The target is the ribonuclease VapC from Actinomycetes: MQVVDASAVLDLLLRTPRGERVHALLDRDDVWAPQLVEVEVCSALARLERAGKVSPERLTRAYDSWRTFPYTAVSLSALRDRAWLLRDSVRVVDAFYVAAAVTLGAPLLTSDARLARSPVKGAAILLAQ

The starting design was a 75-residue minibinder: NAALRAELRAMDFAELAQDFHSKFPPGADDPDGAPEEFDWRGYRVYARYDVIDPRYVTVEFEVMGIAFERLVELR

Computed backbone of the complex, before any changes:
Amino acid sequence: MQVVDASAVLDLLLRTPRGERVHALLDRDDVWAPQLVEVEVCSALARLERAGKVSPERLTRAYDSWRTFPYTAVSLSALRDRAWLLRDSVRVVDAFYVAAAVTLGAPLLTSDARLARSPVKGAAILLAQ
Amino acid sequence: NAALRAELRAMDFAELAQDFHSKFPPGADDPDGAPEEFDWRGYRVYARYDVIDPRYVTVEFEVMGIAFERLVELR
């Protein structure tokens, strides 16, 4: 059982060098995330498109892969109180991913080094480098 | 935590999706794919076919007061 954040998902979908590391660390049959990940992944893909940083073909492949990405979403209302208590340690958006990891008793897989360095207790954070 | 994780790991999502499929096969008269409510092993489940690819089913369920949603490939 692993919780993933949007950074790890994006690197995987876009097949970056960090995405190769995410793929190597990922338990593909047991992936979990806050439902917020839907917003973050789509928002990031749209920003890359608008900035001209991804070809139309690469964007289409990334989004199609996302549509069928095997994961279990955790409701945000189930996470919000724990995420709120973490607001002094991490950004509130990141706190939902940490809250999911704490709630499930599972590690958080991220490719965001800032999040991996955060002073968080109650969950192991795995950095894909 | 440990109890929640153990219950979630015991859930056979492939079987759940197949049970939905057998009870509610794709119909020509329901293009909206509105979620169907049914009981599976004592769980109250809401499920629907994916709007674009009917090989996939979205299942919504609750364990220990926590709501979850999962996309499951049939078969």

The site centred on the target's Thr72–Val74 strand, neighbouring Trp32, and helical residues including Arg67, Thr68 and Leu104. The binder laid its fourth strand alongside the target strand, while its first helix reached toward the target's Met1 and Trp32. All structures and binding outcomes here came from computational prediction, and none was measured experimentally.

Each candidate was compared with the parent sequence, the best design up to that point. Mutations always refer to the binder.

## Candidate 1

Ile52Val/Arg70Leu/Leu71Phe altered a loop residue resting on target Arg67 and two fourth-strand residues: Arg70 hydrogen-bonded to target Thr72, and Leu71 lay against target Thr68. Predicted affinity fell sharply, and the binder could not be placed reliably. Leucine cannot make arginine's side-chain hydrogen bond, but any of the three mutations could have been responsible.

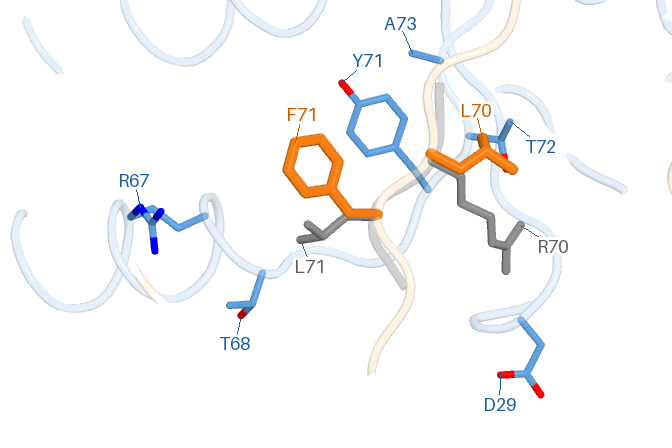
Arg70Leu/Leu71Phe laid onto the parent's pose near target Thr68 and Thr72, with old side chains gray, new ones orange and target residues blue. Throughout, dashed lines are the polar contacts of just the one model drawn; the text counts only contacts that most of the models share.

## Candidate 2

In Asn1Asp/Arg5Leu/Glu69Val, the terminal Asn1 had grazed target Thr103 and Leu104. Arg5, in the first helix, had touched target Met1 and hydrogen-bonded to the Leu104 and Gly105 backbone, while Glu69 had paired with target Ala73 through its main chain. Predicted affinity dropped steeply, leaving no dependable binding arrangement. Removing Arg5's hydrogen-bond donors may have contributed.

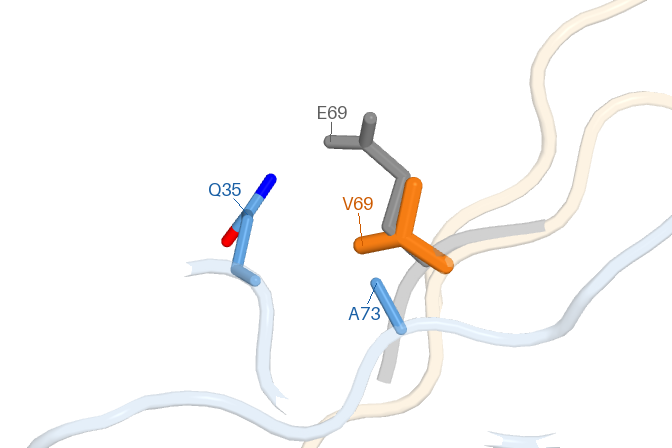
Glu69Val laid onto the parent's pose beside target Gln35 and Ala73.

## Candidate 3

Asn1Arg/Leu4Val/Leu8Gln changed two N-terminal residues that brushed target Thr103 and Leu104, plus a first-helix leucine seated on target Trp32. The result was a large fall in predicted affinity and an uncertain placement. A polar amide is probably a poor substitute for leucine against an aromatic ring, although this candidate did not isolate it.

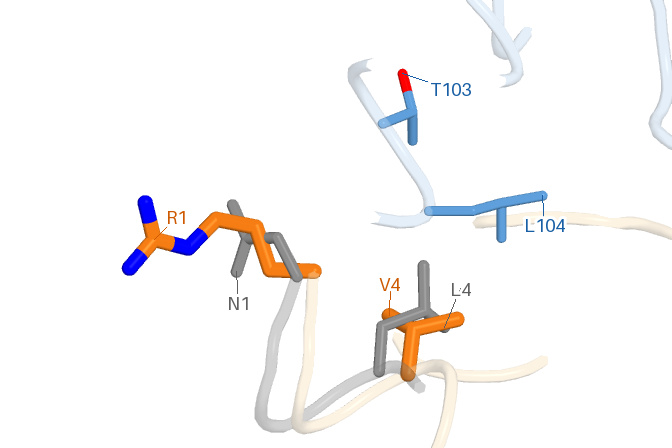
Asn1Arg/Leu4Val near target Thr103 and Leu104.

## Candidate 4

Arg9Asn/Ile52Trp/Phe68Leu replaced residues touching target Met1, target Arg67 and, for Phe68 in the fourth strand, the patch formed by target Trp32, Thr72 and Val74. Predicted affinity fell a long way, and no convincing complex emerged. Leucine may have underfilled that patch, or tryptophan may have crowded the loop.

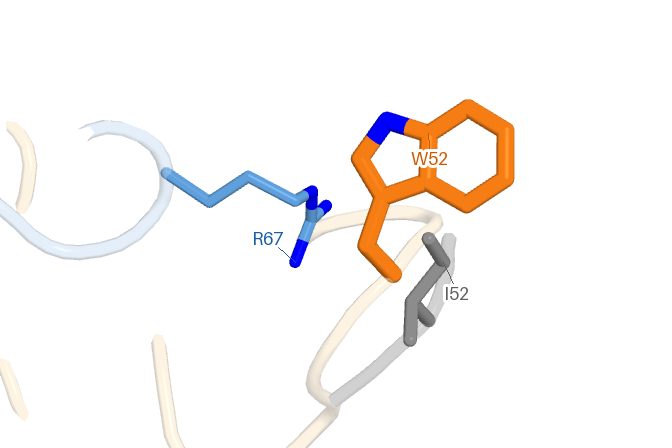
Ile52Trp laid onto the parent's pose beside target Arg67.

## Candidate 5

Ile52Leu/Tyr56Trp/Ile66Trp changed the loop contact with target Arg67, a third-strand contact with target Thr68 and a fourth-strand contact with target Ala78. Predicted affinity was much lower, and the binder's position was unresolved. The two bulky indole rings may not have fitted against these small target residues.

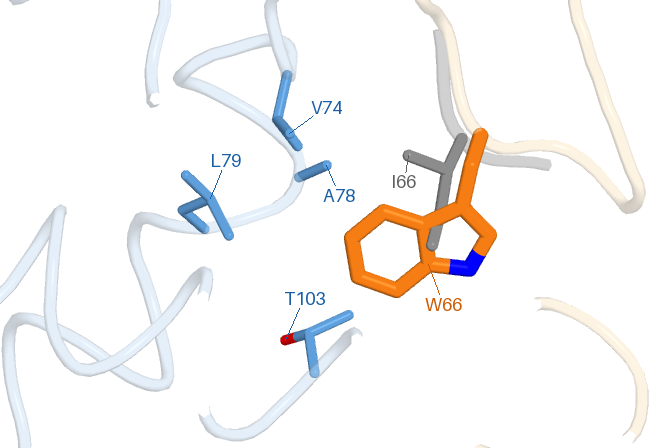
Ile66Trp near target Val74, Ala78, Leu79 and Thr103.

## Candidate 6

Ile52Arg put a long, positive side chain where the loop isoleucine had leaned on target Arg67. Predicted affinity rose, and this became the parent sequence. Arg52 still lay against Arg67, despite their like charges, and added a salt bridge to target Asp64. Its length probably let it preserve the packing while reaching the acid. In this model, binder Arg9 also formed a salt bridge with target Asp30.

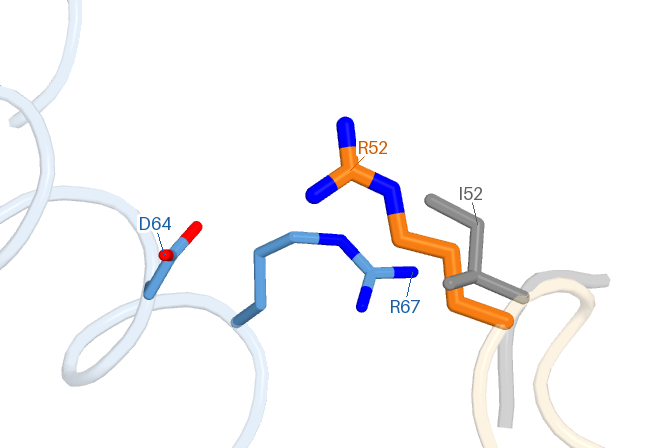
Ile52Arg beside target Asp64 and Arg67.

## Candidate 7

Arg5Gln/Asp50Glu/Arg70Ile involved three polar contacts: Arg5 with the target's Gly105 backbone, the loop residue Asp50 in a salt bridge with target Arg67, and Arg70 with target Thr72. Predicted affinity fell heavily, with no trustworthy model of the complex. Isoleucine lacks a side-chain donor for Thr72, and glutamate's extra length may have misplaced the negative charge.

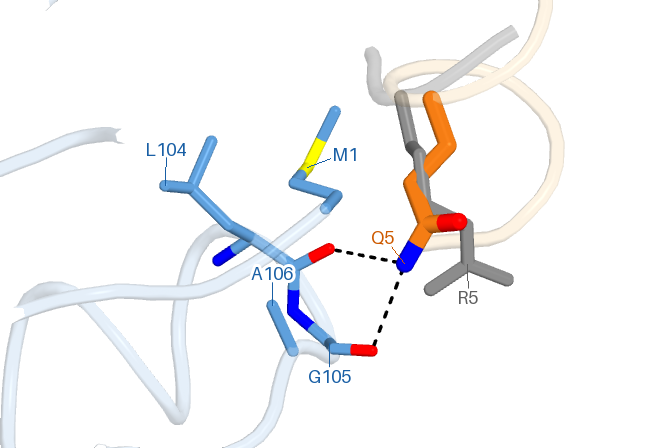
Arg5Gln near target Met1, Leu104 and Gly105.

## Candidate 8

Asp50Glu/Phe68Leu/Leu71Phe kept each residue's character but changed its size, at the salt bridge to target Arg67, the patch around target Trp32 and the contact with target Thr68. Again predicted affinity fell sharply and the placement was unreliable. Shape may matter as much as chemical class here, though none of these mutations was tested alone.

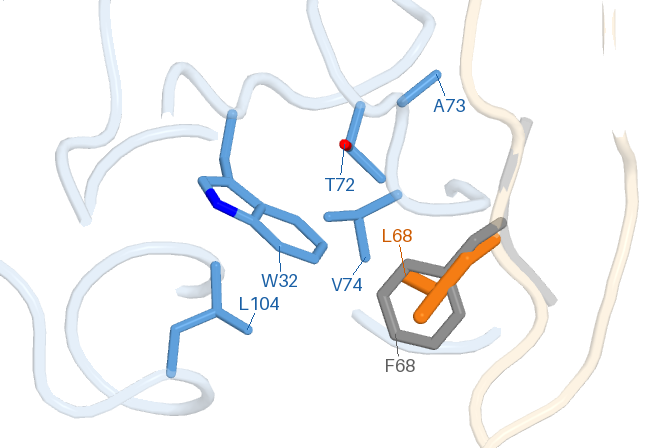
Phe68Leu near target Trp32, Thr72 and Val74.

## Candidate 9

Lys23Arg exchanged one basic residue for another in the second helix, at a position with no consistent target contact. There was a large drop in predicted affinity. Arg23 also stayed clear of the target. Elsewhere, binder Phe13 gained contact with target Trp32, and Arg9 lost its salt bridge to target Asp30. These shifts did not readily explain so large a loss.

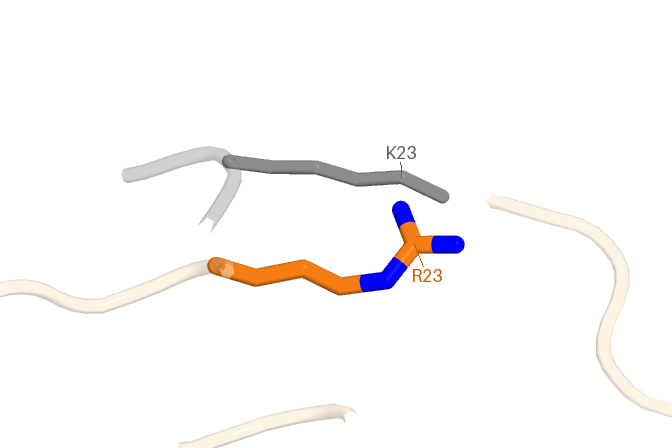
Lys23Arg, with no target residue close enough to draw.

## Candidate 10

Leu8Gln, now alone, replaced the first-helix leucine resting on target Trp32. Predicted affinity fell steeply, and the binder no longer docked convincingly. This mutation was therefore sufficient for a large loss, probably because the indole ring needs a nonpolar neighbour and burying an unpaired amide is costly.

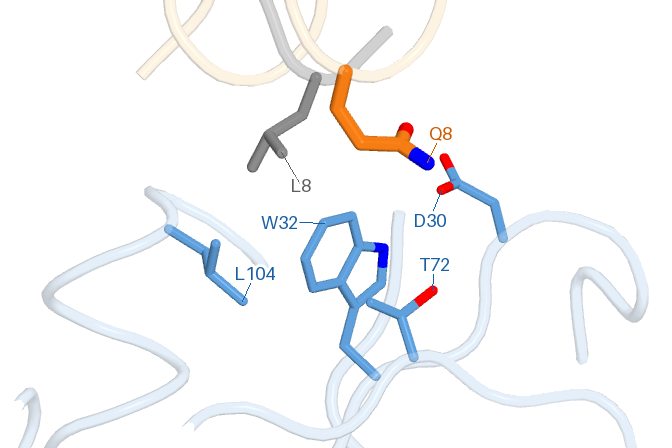
Leu8Gln near target Asp30, Trp32, Thr72 and Leu104.

## Candidate 11

Leu16Ile moved the branch point of a second-helix side chain that had no lasting contact with the target. Predicted affinity held about level, and the parent sequence was kept. Ile16 made no steady contact either. Binder Arg5 now touched target Leu104 and binder Phe61 touched target Thr72, without evident benefit.

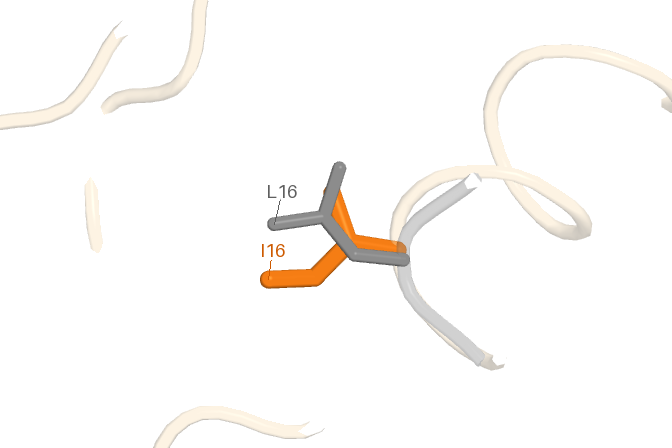
Leu16Ile, with no target residue near enough to show.

## Candidate 12

Leu8Ile/Arg9Tyr/Glu69Lys altered the contact with target Trp32, the salt bridge to target Asp30 and the strand residue paired with target Ala73. Predicted affinity fell. Ile8 stayed on Trp32, and Lys69 kept the backbone pairing. Tyr9 packed against and hydrogen-bonded to target Met1 and Asp30, while Arg5 gained contact with target Leu104. The lost salt bridge, the charge reversal or isoleucine's different shape could each have been the cost.

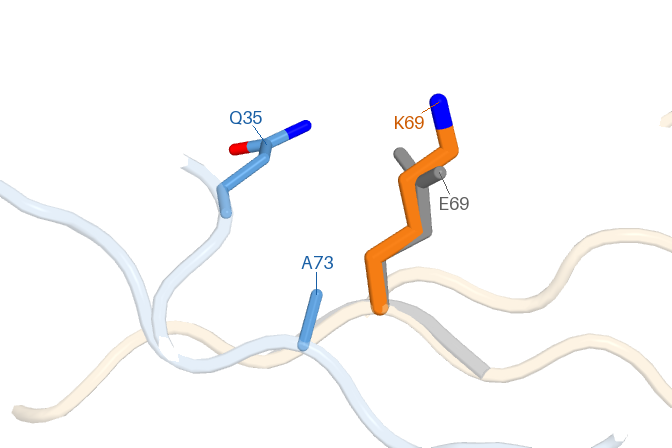
Glu69Lys beside target Gln35 and Ala73.

## Candidate 13

Before Asn1His/Arg5Gln/Leu71Val, Asn1 shared a backbone hydrogen bond with target Thr103, Arg5 engaged target Met1 and Gly105, and Leu71 sat on target Thr68. Predicted affinity went down. His1 rested on target Gly105 instead, and Gln5 kept the Met1 contact while hydrogen-bonding to the Leu104 and Gly105 backbone. The shorter Val71 only skimmed Thr68 and its neighbours, making looser packing a plausible but unproven cause.

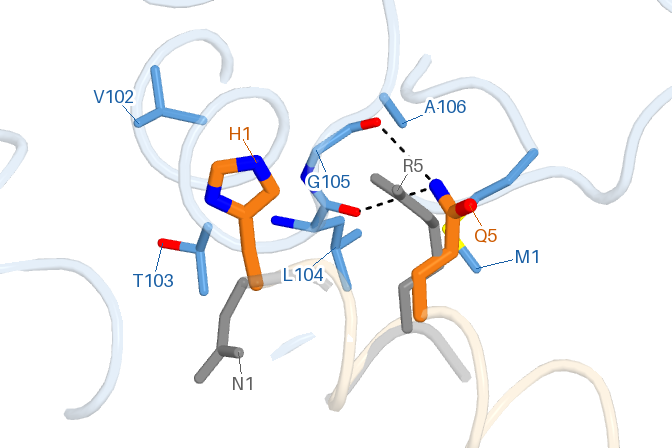
Asn1His/Arg5Gln near target Met1 and Val102 through Ala106.

## Candidate 14

Arg70His shortened the fourth-strand side chain that both lay along and hydrogen-bonded to target Thr72. Predicted affinity declined. His70 kept a hydrogen bond but lost the packing, and a new backbone bond between binder Leu71 and target Tyr71 did not compensate. Arginine's long carbon chain therefore seemed to matter alongside its polar tip.

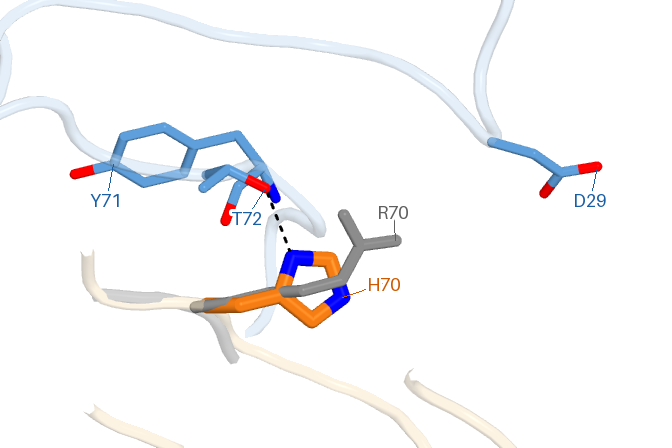
Arg70His near target Asp29, Tyr71 and Thr72.

## Candidate 15

Arg5Ile placed a branched hydrocarbon where arginine had touched target Met1 and hydrogen-bonded to the target's Gly105 backbone. This lowered predicted affinity. Ile5 lost both contacts and settled on target Leu104, while Asn1 gained a hydrogen bond to the target's Thr103 backbone. A nonpolar side chain may be ill suited to this polar backbone edge.

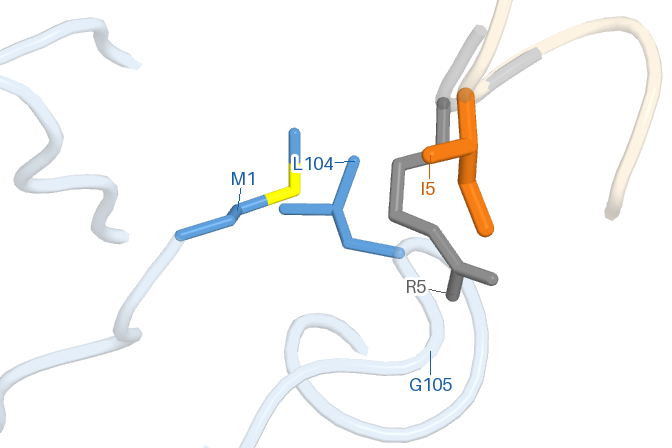
Arg5Ile near target Met1, Leu104 and Gly105.

## Candidate 16

Arg5Ser put a small polar residue in place of the same arginine, which spanned target Met1 and Gly105. Predicted affinity was essentially unchanged, so the parent sequence stayed. Ser5 kept the Met1 contact without the Gly105 hydrogen bond. That bond thus appeared dispensable, and isoleucine's penalty more likely came from its nonpolar bulk or from leaving Met1.

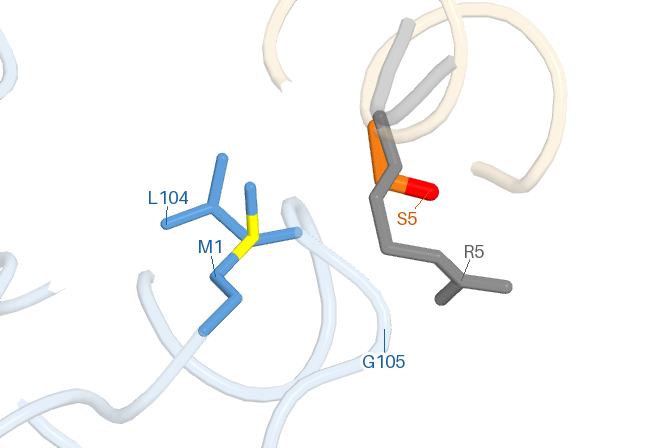
Arg5Ser near target Met1, Leu104 and Gly105.

## Candidate 17

Arg9Lys swapped the basic group in the first helix's salt bridge with target Asp30. Predicted affinity stayed about the same, and the mutation was not carried forward. Lys9 formed the same bridge, suggesting that either long, positive side chain could serve.

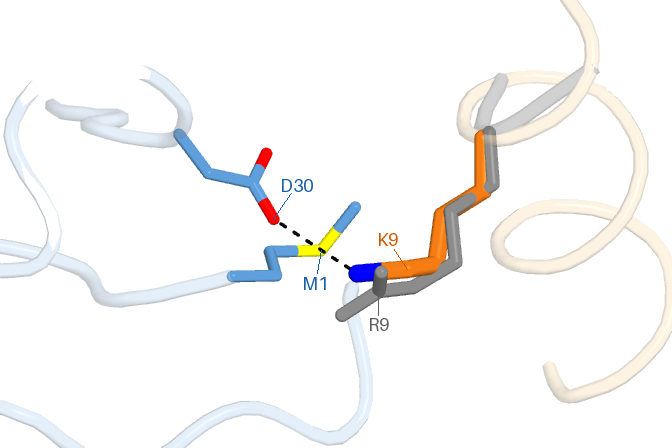
Arg9Lys beside target Met1 and Asp30.

## Candidate 18

Leu16Ile/Tyr46Thr/Ala67Gly changed two residues without regular target contacts, in the second helix and second strand, and a fourth-strand alanine whose backbone hydrogen-bonded to target Ser75. Predicted affinity rose, and all three mutations entered the parent sequence.

Gly67 kept the Ser75 bonds, which need no binder side chain, while Ile16 and Thr46 remained off the interface. Arg5 gained contact with target Leu104, and Phe61 with target Thr72. Leu16Ile alone had produced those same contacts without a predicted gain, so they did not explain this one. Thr46, Gly67 or the combination may have helped the binder's sheet settle against the target.

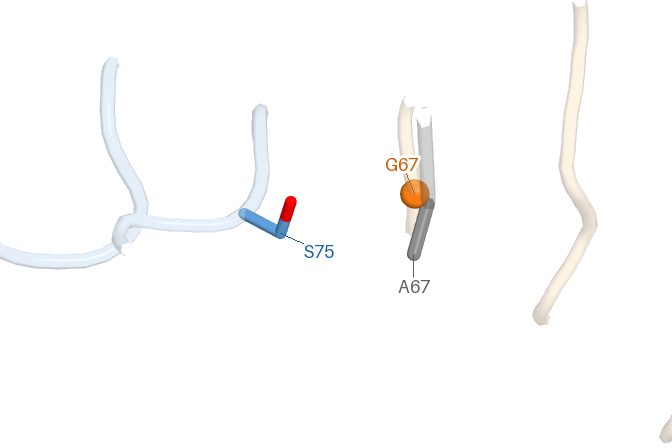
Ala67Gly beside target Ser75.

## Candidate 19

Ser22Arg added a positive charge at a second-helix position that did not consistently touch the target. Predicted affinity showed no real change, and the parent sequence was retained. Arg22 found no steady partner on the target, which probably accounted for the lack of effect.

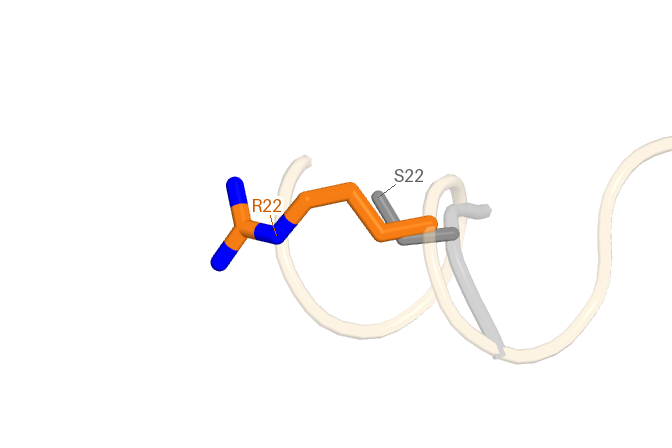
Ser22Arg, with no target residue within drawing range.

## The resulting design

The best design overall was candidate 18, carrying Leu16Ile/Tyr46Thr/Ile52Arg/Ala67Gly: NAALRAELRAMDFAEIAQDFHSKFPPGADDPDGAPEEFDWRGYRVTARYDVRDPRYVTVEFEVMGIGFERLVELR

Its predicted affinity was far above that of the starting design, and its interface was modelled with confidence. Arg52 still lay against target Arg67, but the salt bridges to target Asp64 and Asp30 were absent from this model, so neither appeared essential.

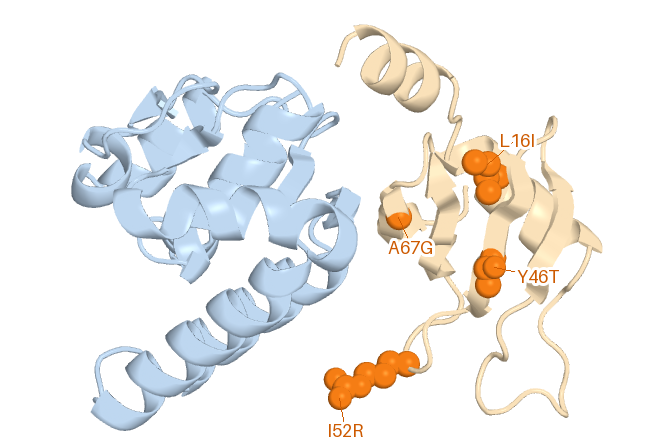
The final complex, with the target pale blue, the binder pale orange and side chains that differ from the start as orange spheres.

The predictions favored a binder strand paired with the target's, through backbone bonds from position 67 to target Ser75 and from position 69 to target Ala73. Around this they favored nonpolar cover for target Trp32 from Leu8 and Phe68, and a long arginine at position 70 that both packed against and hydrogen-bonded to target Thr72. Near target Arg67, they preferred arginine to isoleucine at position 52, alongside the salt bridge from Asp50. Position 5 accepted arginine or serine beside target Met1, and position 9 accepted arginine or lysine.

Binder Tyr56 and Leu71 on target Thr68, and Ile66 on target Ala78, completed the packing. Like Asp50 and Phe68, they were changed only in combinations, all of which lowered predicted affinity, so keeping them was the cautious choice rather than a demonstrated requirement. The clearest things to avoid, according to the predictions, were glutamine at position 8, isoleucine at position 5, histidine at position 70 and, for reasons the contacts left unexplained, arginine at position 23.